Designing a minibinder for S-adenosylmethionine decarboxylase

A proline, its ring exposed among helical isoleucines and alanines, marks this site on the S-adenosylmethionine decarboxylase proenzyme from Rhodobacterales. Lysines, a glutamine and a tyrosine lie nearby. All structures and binding effects here are computational predictions, with no experimental measurements behind them.

The target sequence is MTQFDPQIALGQHVIADFCGADHLVDPIPAKAIFAQAAKAAGAELLEIKLHDFGDRAGFTGVALLAESHISVHTWPEHAYAAIDIFMCGDCDPMRSLDVLRAYFTPAEEKLQILSRGFVMPPVLKA

The starting 66-residue minibinder is NKMEEIIEKLKEILEAAKKGDKEGAEDDTNELVDEFVELFVKDGDDEELFNEFIDLVHQIMDELNQ

The binder meets the target with its second and third helices and the loop between them. Each trial mutates the parent sequence, meaning the best design so far, and is compared with it.

What happens when the binder's Phe40 changes to Trp and Leu49 to Ile? Computed binding goes up, and both mutations enter the parent sequence. On the second helix, Trp40 keeps the packing against the target's Gln36 and Lys39 and the backbone hydrogen bond to Lys39. Position 49, on the third helix, has no lasting contact in either form. The larger ring may cover the target better, but unchanged contacts leave the cause open.

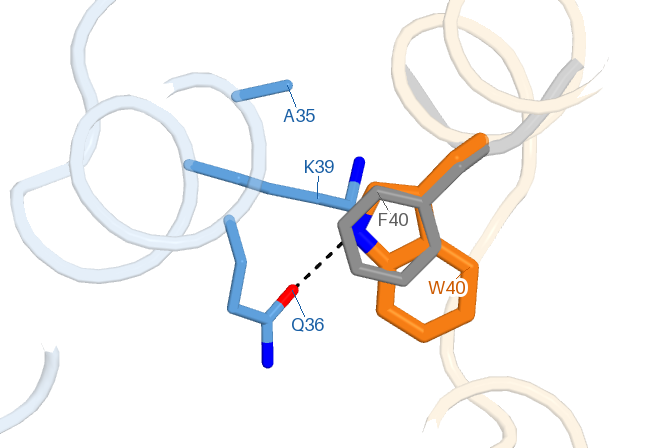
Phe40 to Trp beside the target's Ala35, Gln36 and Lys39, with the old side chain gray, the new one orange and target residues blue. In every panel, a dashed line is a polar contact in that particular model; the text goes by what most predictions agree on, which may be fewer bonds.

How does the binder fare with Asn30 to Tyr and His58 to Gln? Computed binding drops sharply. Tyr30, on the second helix, still rests on the target's Ile28 but loses the hydrogen bond to Lys31. On the third helix, His58 lies against the target's His23, Pro29 and Tyr103 and hydrogen-bonds to the tyrosine, whereas Gln58 only grazes them. Either loss could matter.

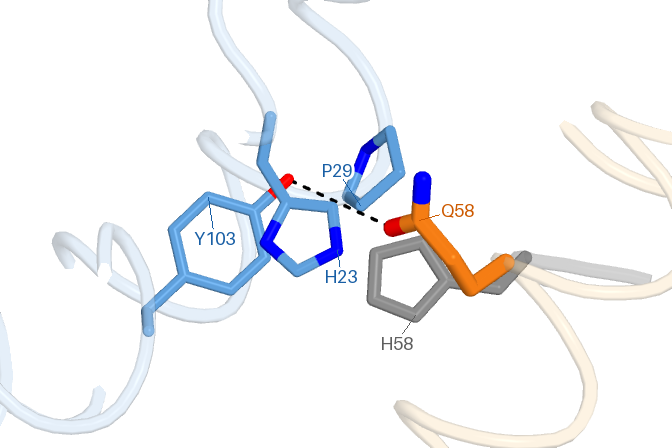
His58 to Gln, with the target's His23, Pro29 and Tyr103.

What follows from Gly44 to Gln in the binder's loop and Phe50 to Leu in its third helix? The pair is predicted to impair binding greatly. Gln44 adds packing and a hydrogen bond at the target's Leu45. However, Phe50 covers the target's Ala32, Ile33 and Gln36, while Leu50 meets Ala35 and Lys39 instead. Other contacts move too, suggesting that the binder settles differently.

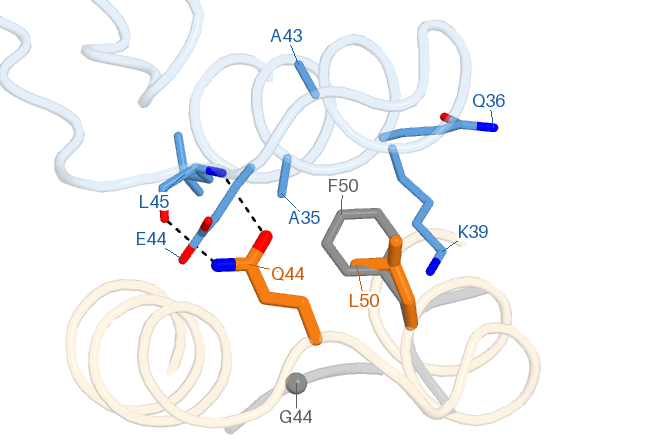
Phe50 to Leu and Gly44 to Gln near the target's Ala35, Gln36, Lys39 and Leu45, with the old binder laid onto the new pose.

What do Glu47 to Met and Ile54 to Val do on the binder's third helix? They are predicted to improve binding and are carried forward. Glu47 has no stable contact, whereas the flexible, nonpolar Met47 reaches the target's Gln36. Val54 keeps the contact with the target's Ile33 but gives up Pro29. The added packing may outweigh that loss, though neither mutation is tested alone.

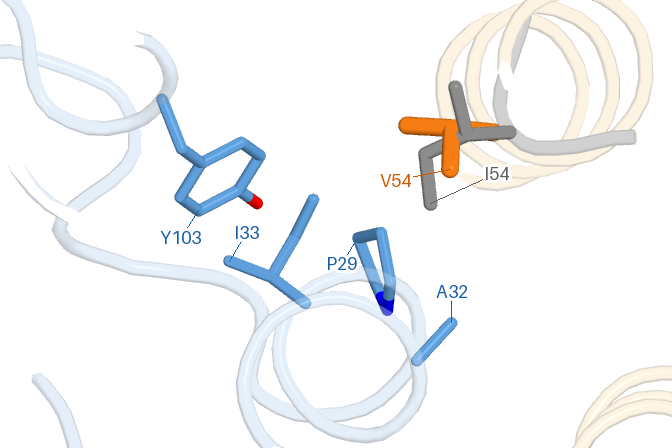
Ile54 to Val, with the target's Pro29, Ala32, Ile33 and Tyr103.

What is the effect of the binder's Val41 to Asn and Met61 to Ala? Computed binding goes down steeply. On the second helix, Asn41 trades a backbone hydrogen bond to the target's Lys39 for a bond to the backbone of Leu45. On the third, the short Ala61 keeps the target's Asp26 but loses Ile28, probably uncovering hydrophobic surface. The binder's Asn30 also loses its bond to Lys31.

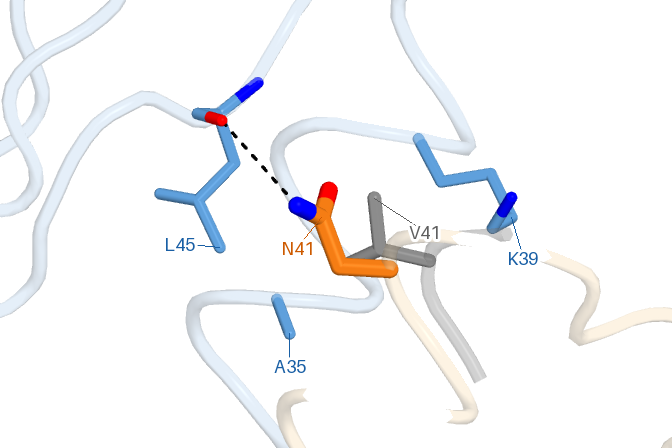
Val41 to Asn, with the target's Ala35, Lys39 and Leu45.

What if the binder's Val41 changes to Trp and His58 to Leu? Computed binding stays about level, and the parent sequence is retained. Trp41 spreads over the target's Ala38, Lys39, Glu44 and Leu45. Leu58 preserves the packing on the target's His23, Pro29 and Tyr103 but cannot hydrogen-bond to the tyrosine. The two effects may both be small, or they may cancel.

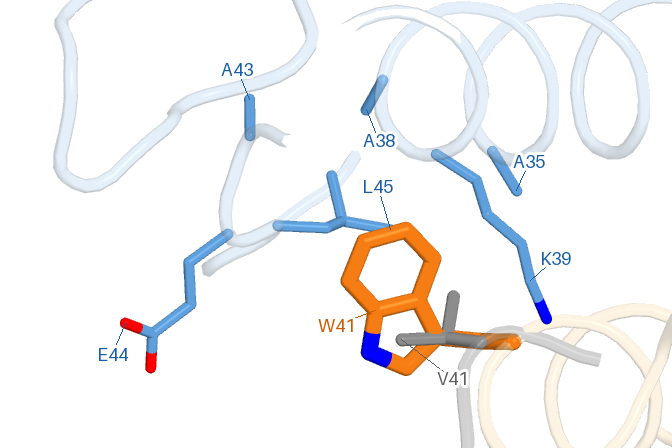
Val41 to Trp, with the target's Ala38, Lys39, Glu44 and Leu45.

How does the binder respond to Val33 to Tyr and Val57 to Glu? Computed binding falls a long way, and the complex cannot be modelled reliably. In the parent sequence, Val33 on the second helix touches the target's Ile28 and Lys31, and Val57 on the third touches Pro29. Crowding by the tyrosine or a charge against the proline could be responsible, but there are no dependable new contacts to inspect.

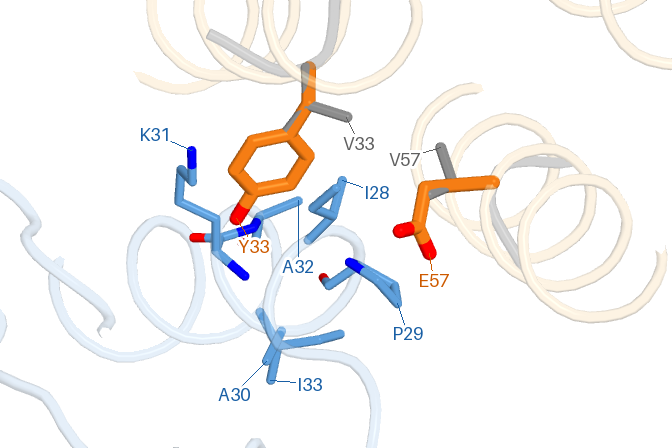
Val33 to Tyr and Val57 to Glu near the target's Ile28, Pro29 and Lys31, with the variant laid onto the earlier design's pose.

What comes of the binder's Trp40 to Tyr together with His58 to Gln? A large loss of binding is predicted. In the current parent sequence, Trp40 hydrogen-bonds to the target's Gln36 as well as to Lys39. Tyr40 packs against both, and Ala35, but makes neither bond. Gln58 bonds to the target's His23 while leaving Pro29 and Tyr103, so it again seems a poor cover for those rings.

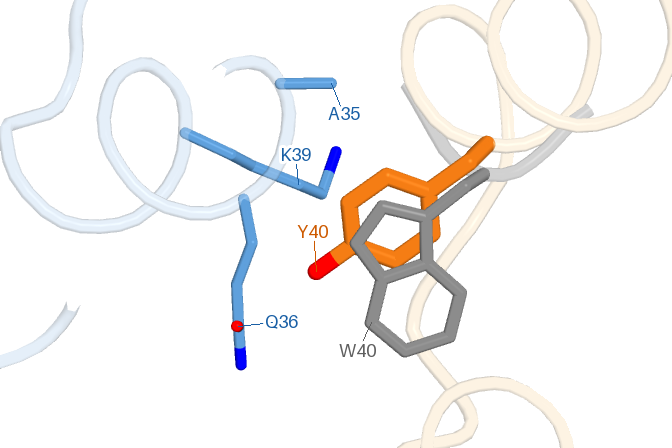
Trp40 to Tyr, with the target's Ala35, Gln36 and Lys39.

Where do Phe53 to Trp and His58 to Leu, both on the third helix, leave the binder? Computed binding goes down markedly. Trp53 sits on the target's Ala32 as Phe53 does, and Leu58 keeps its three packing partners without the hydrogen bond. The binder's Val41 slips off the target's Leu45. Since Leu58 also appears in a neutral pair, the bulkier Trp53 is the likelier cause, although the contacts explain little.

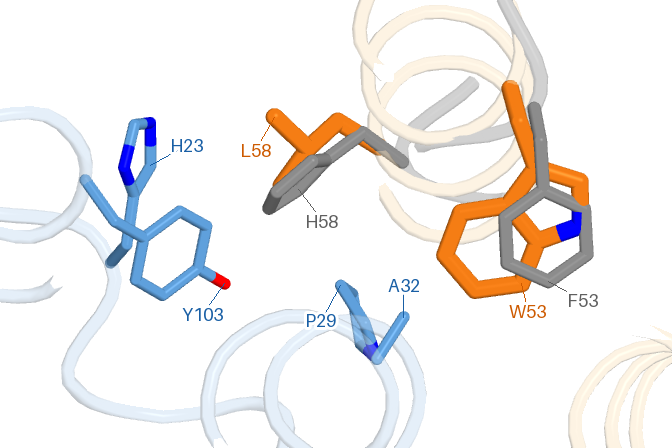
His58 to Leu and Phe53 to Trp, with the target's His23, Pro29, Ala32 and Tyr103.

What happens with the binder's Asp34 to Glu and Val54 to Phe? These are predicted to impair binding severely. Glu34, on the second helix, preserves the salt bridge to the target's Lys31. Phe54 extends from the target's Ile33 to Pro29 and Tyr103, while the binder's His58 loses both of those partners. The new ring appears to displace its neighbor.

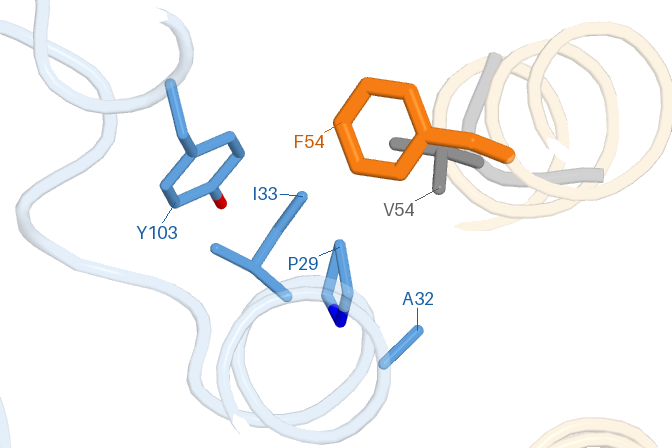
Val54 to Phe, with the target's Pro29, Ala32, Ile33 and Tyr103.

How does the binder do with Trp40 to Asp and Phe50 to Ile? Computed binding declines heavily. Despite its complementary charge, the short Asp40 only brushes the target's Lys39 and loses Gln36. Ile50 retains Gln36 but leaves the target's Ala32 and Ile33. Removing both aromatic rings probably strips away much of the buried surface.

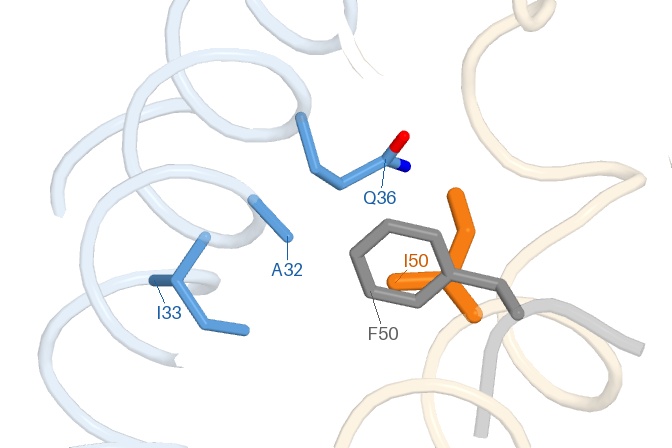
Phe50 to Ile, with the target's Ala32, Ile33 and Gln36.

What about Phe50 to Val and Phe53 to Met in the binder? Computed binding goes far down. Val50 reaches only the target's Gln36, and Met53 scarcely meets Ala32. The binder's Trp40 also loses its hydrogen bond to Gln36. Both replacements are hydrophobic, which suggests that this patch needs size and shape as well as nonpolar character.

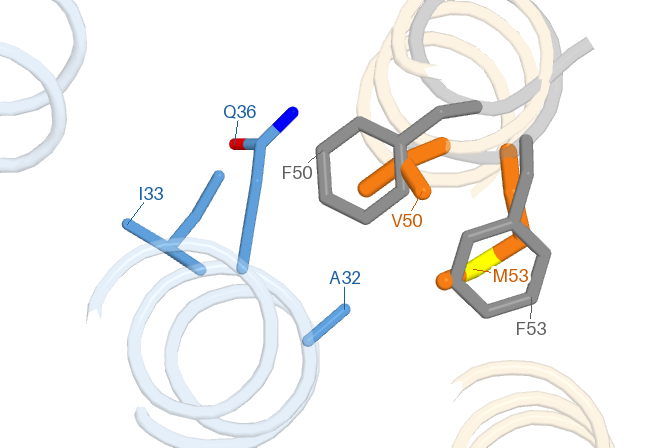
Phe50 to Val and Phe53 to Met, with the target's Ala32, Ile33 and Gln36.

What results from the binder's Asn30 to Glu with His58 to Leu? Computed binding goes up, and both mutations join the parent sequence. Glu30 still lies against the target's Ile28 and turns the hydrogen bond with Lys31 into a salt bridge, alongside the one from the binder's Asp34. Leu58 maintains the packing on the target's His23, Pro29 and Tyr103, without the bond to the tyrosine. The new charge pair is a plausible source of the gain, though it is not isolated.

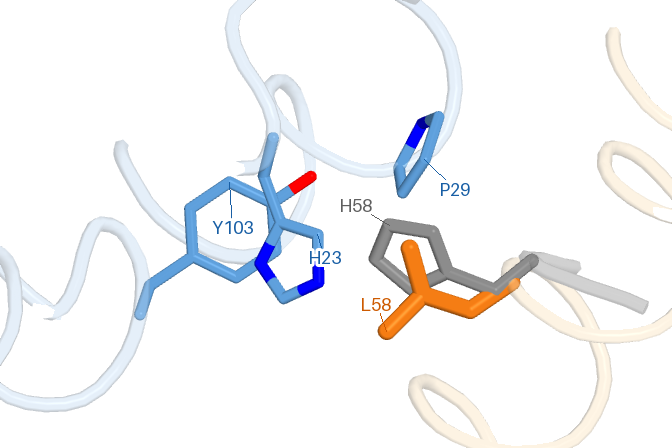
His58 to Leu, with the target's His23, Pro29 and Tyr103.

How do Glu30 to Ile and Phe50 to Tyr affect the binder? They are predicted to impair binding substantially. Ile30 keeps the target's Ile28 but cannot form a salt bridge with Lys31. Tyr50 holds the target's Ala32 and Gln36 yet loses Ile33, perhaps because its hydroxyl is ill suited to that nonpolar neighbor.

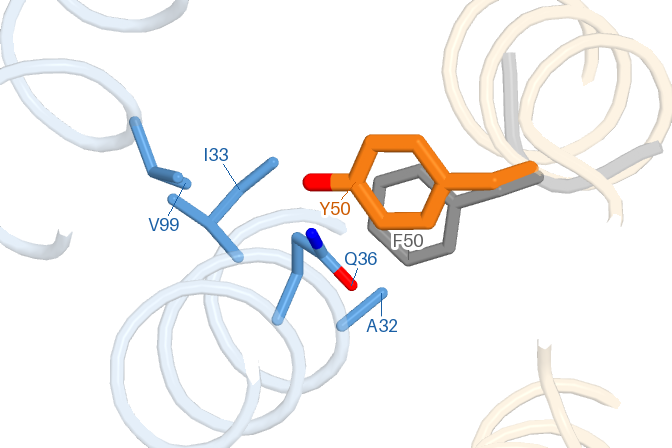
Phe50 to Tyr, with the target's Ala32, Ile33 and Gln36.

What follows when the binder's Leu58 changes to Asp and Met61 to Ile? Computed binding goes down. Asp58 keeps only the target's Pro29, losing His23 and Tyr103. Ile61 retains the target's Asp26 and Ile28 and adds Pro29, so the short, charged aspartate is the more likely liability.

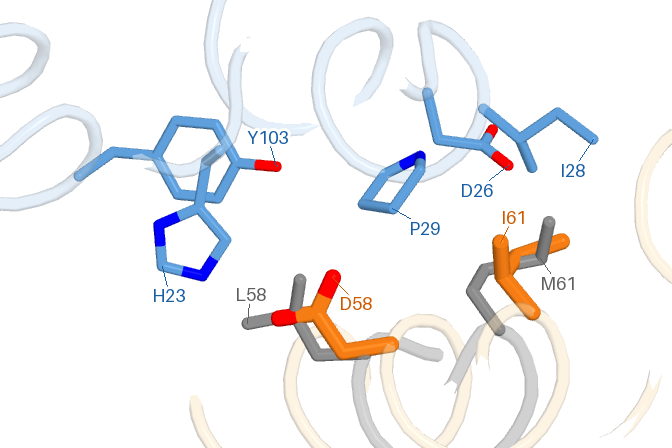
Met61 to Ile and Leu58 to Asp, with the target's His23, Asp26, Ile28, Pro29 and Tyr103.

What does the binder's Val57 to Glu do alongside Leu58 to Asp? Computed binding drops by a wide margin. Glu57 remains against the target's Pro29, while Asp58 hardly reaches His23, Pro29 or Tyr103. Two adjacent carboxylates probably pay a cost for shedding water here, with no salt bridge in return.

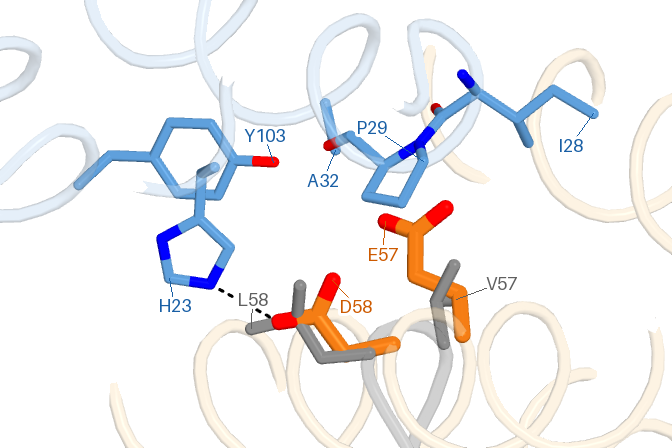
Leu58 to Asp and Val57 to Glu, with the target's His23, Pro29 and Tyr103.

What is the outcome of the binder's Phe50 to Ile and Leu58 to Gln? The combination is predicted to impair binding strongly. Ile50 again keeps only the target's Gln36, and Gln58 has just a glancing contact with Tyr103. The binder's Glu30 also loses its salt bridge to the target's Lys31, so thinner packing may loosen the wider interface.

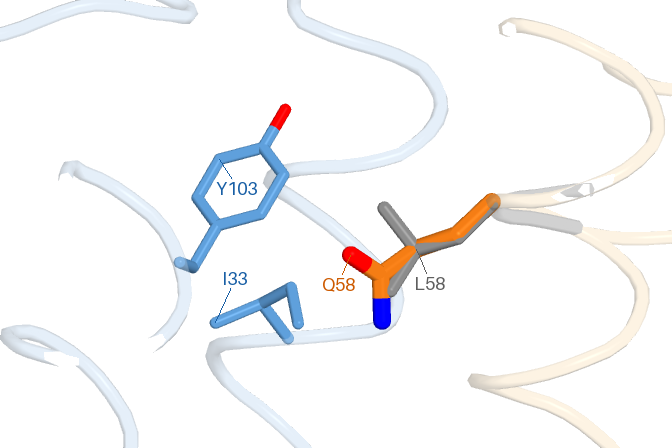
Leu58 to Gln near the target's Ile33 and Tyr103, with the old binder laid onto the new pose.

The best design overall carries Asn30 to Glu, Phe40 to Trp, Glu47 to Met, Leu49 to Ile, Ile54 to Val and His58 to Leu. Its computed binding is far above the starting design's, and its interface is predicted with confidence.

Its sequence is NKMEEIIEKLKEILEAAKKGDKEGAEDDTEELVDEFVELWVKDGDDMEIFNEFVDLVLQIMDELNQ

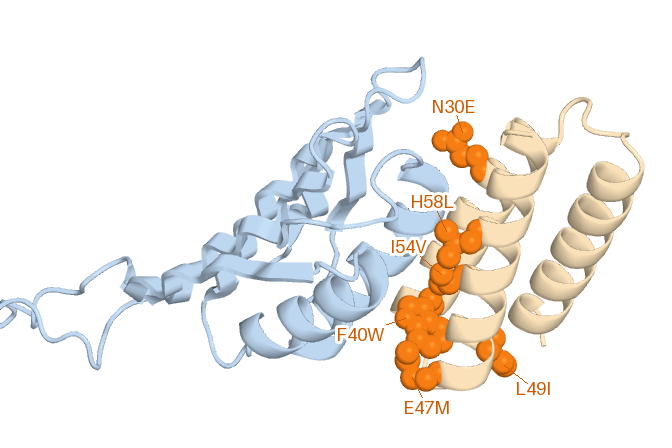
The whole final complex, with the target pale blue, the binder pale orange and side chains that differ from the start as orange spheres.

The predictions favor a fitted hydrophobic face with polar partners for the target's lysines, although paired mutations make each preference an inference. On the binder, Phe50 and Phe53 cover the target's Ala32, with Phe50 also reaching Ile33 and Gln36. Compact valines suit binder positions 33, 54 and 57, against the target's Ile28, Ile33 and Pro29 respectively. Binder position 58 favors leucine or histidine across the target's His23, Pro29 and Tyr103, and position 61 a nonpolar side chain long enough to reach Ile28.

Acidic residues at binder positions 30 and 34 pair with the target's Lys31. The binder's Trp40 and Met47 cover the target's Gln36, while backbone hydrogen bonds from positions 40, 41 and 44 hold Lys39. The predictions argue against replacing Phe50, enlarging positions 33, 53 or 54, putting glutamine at 58, or placing acidic side chains against the target's Pro29.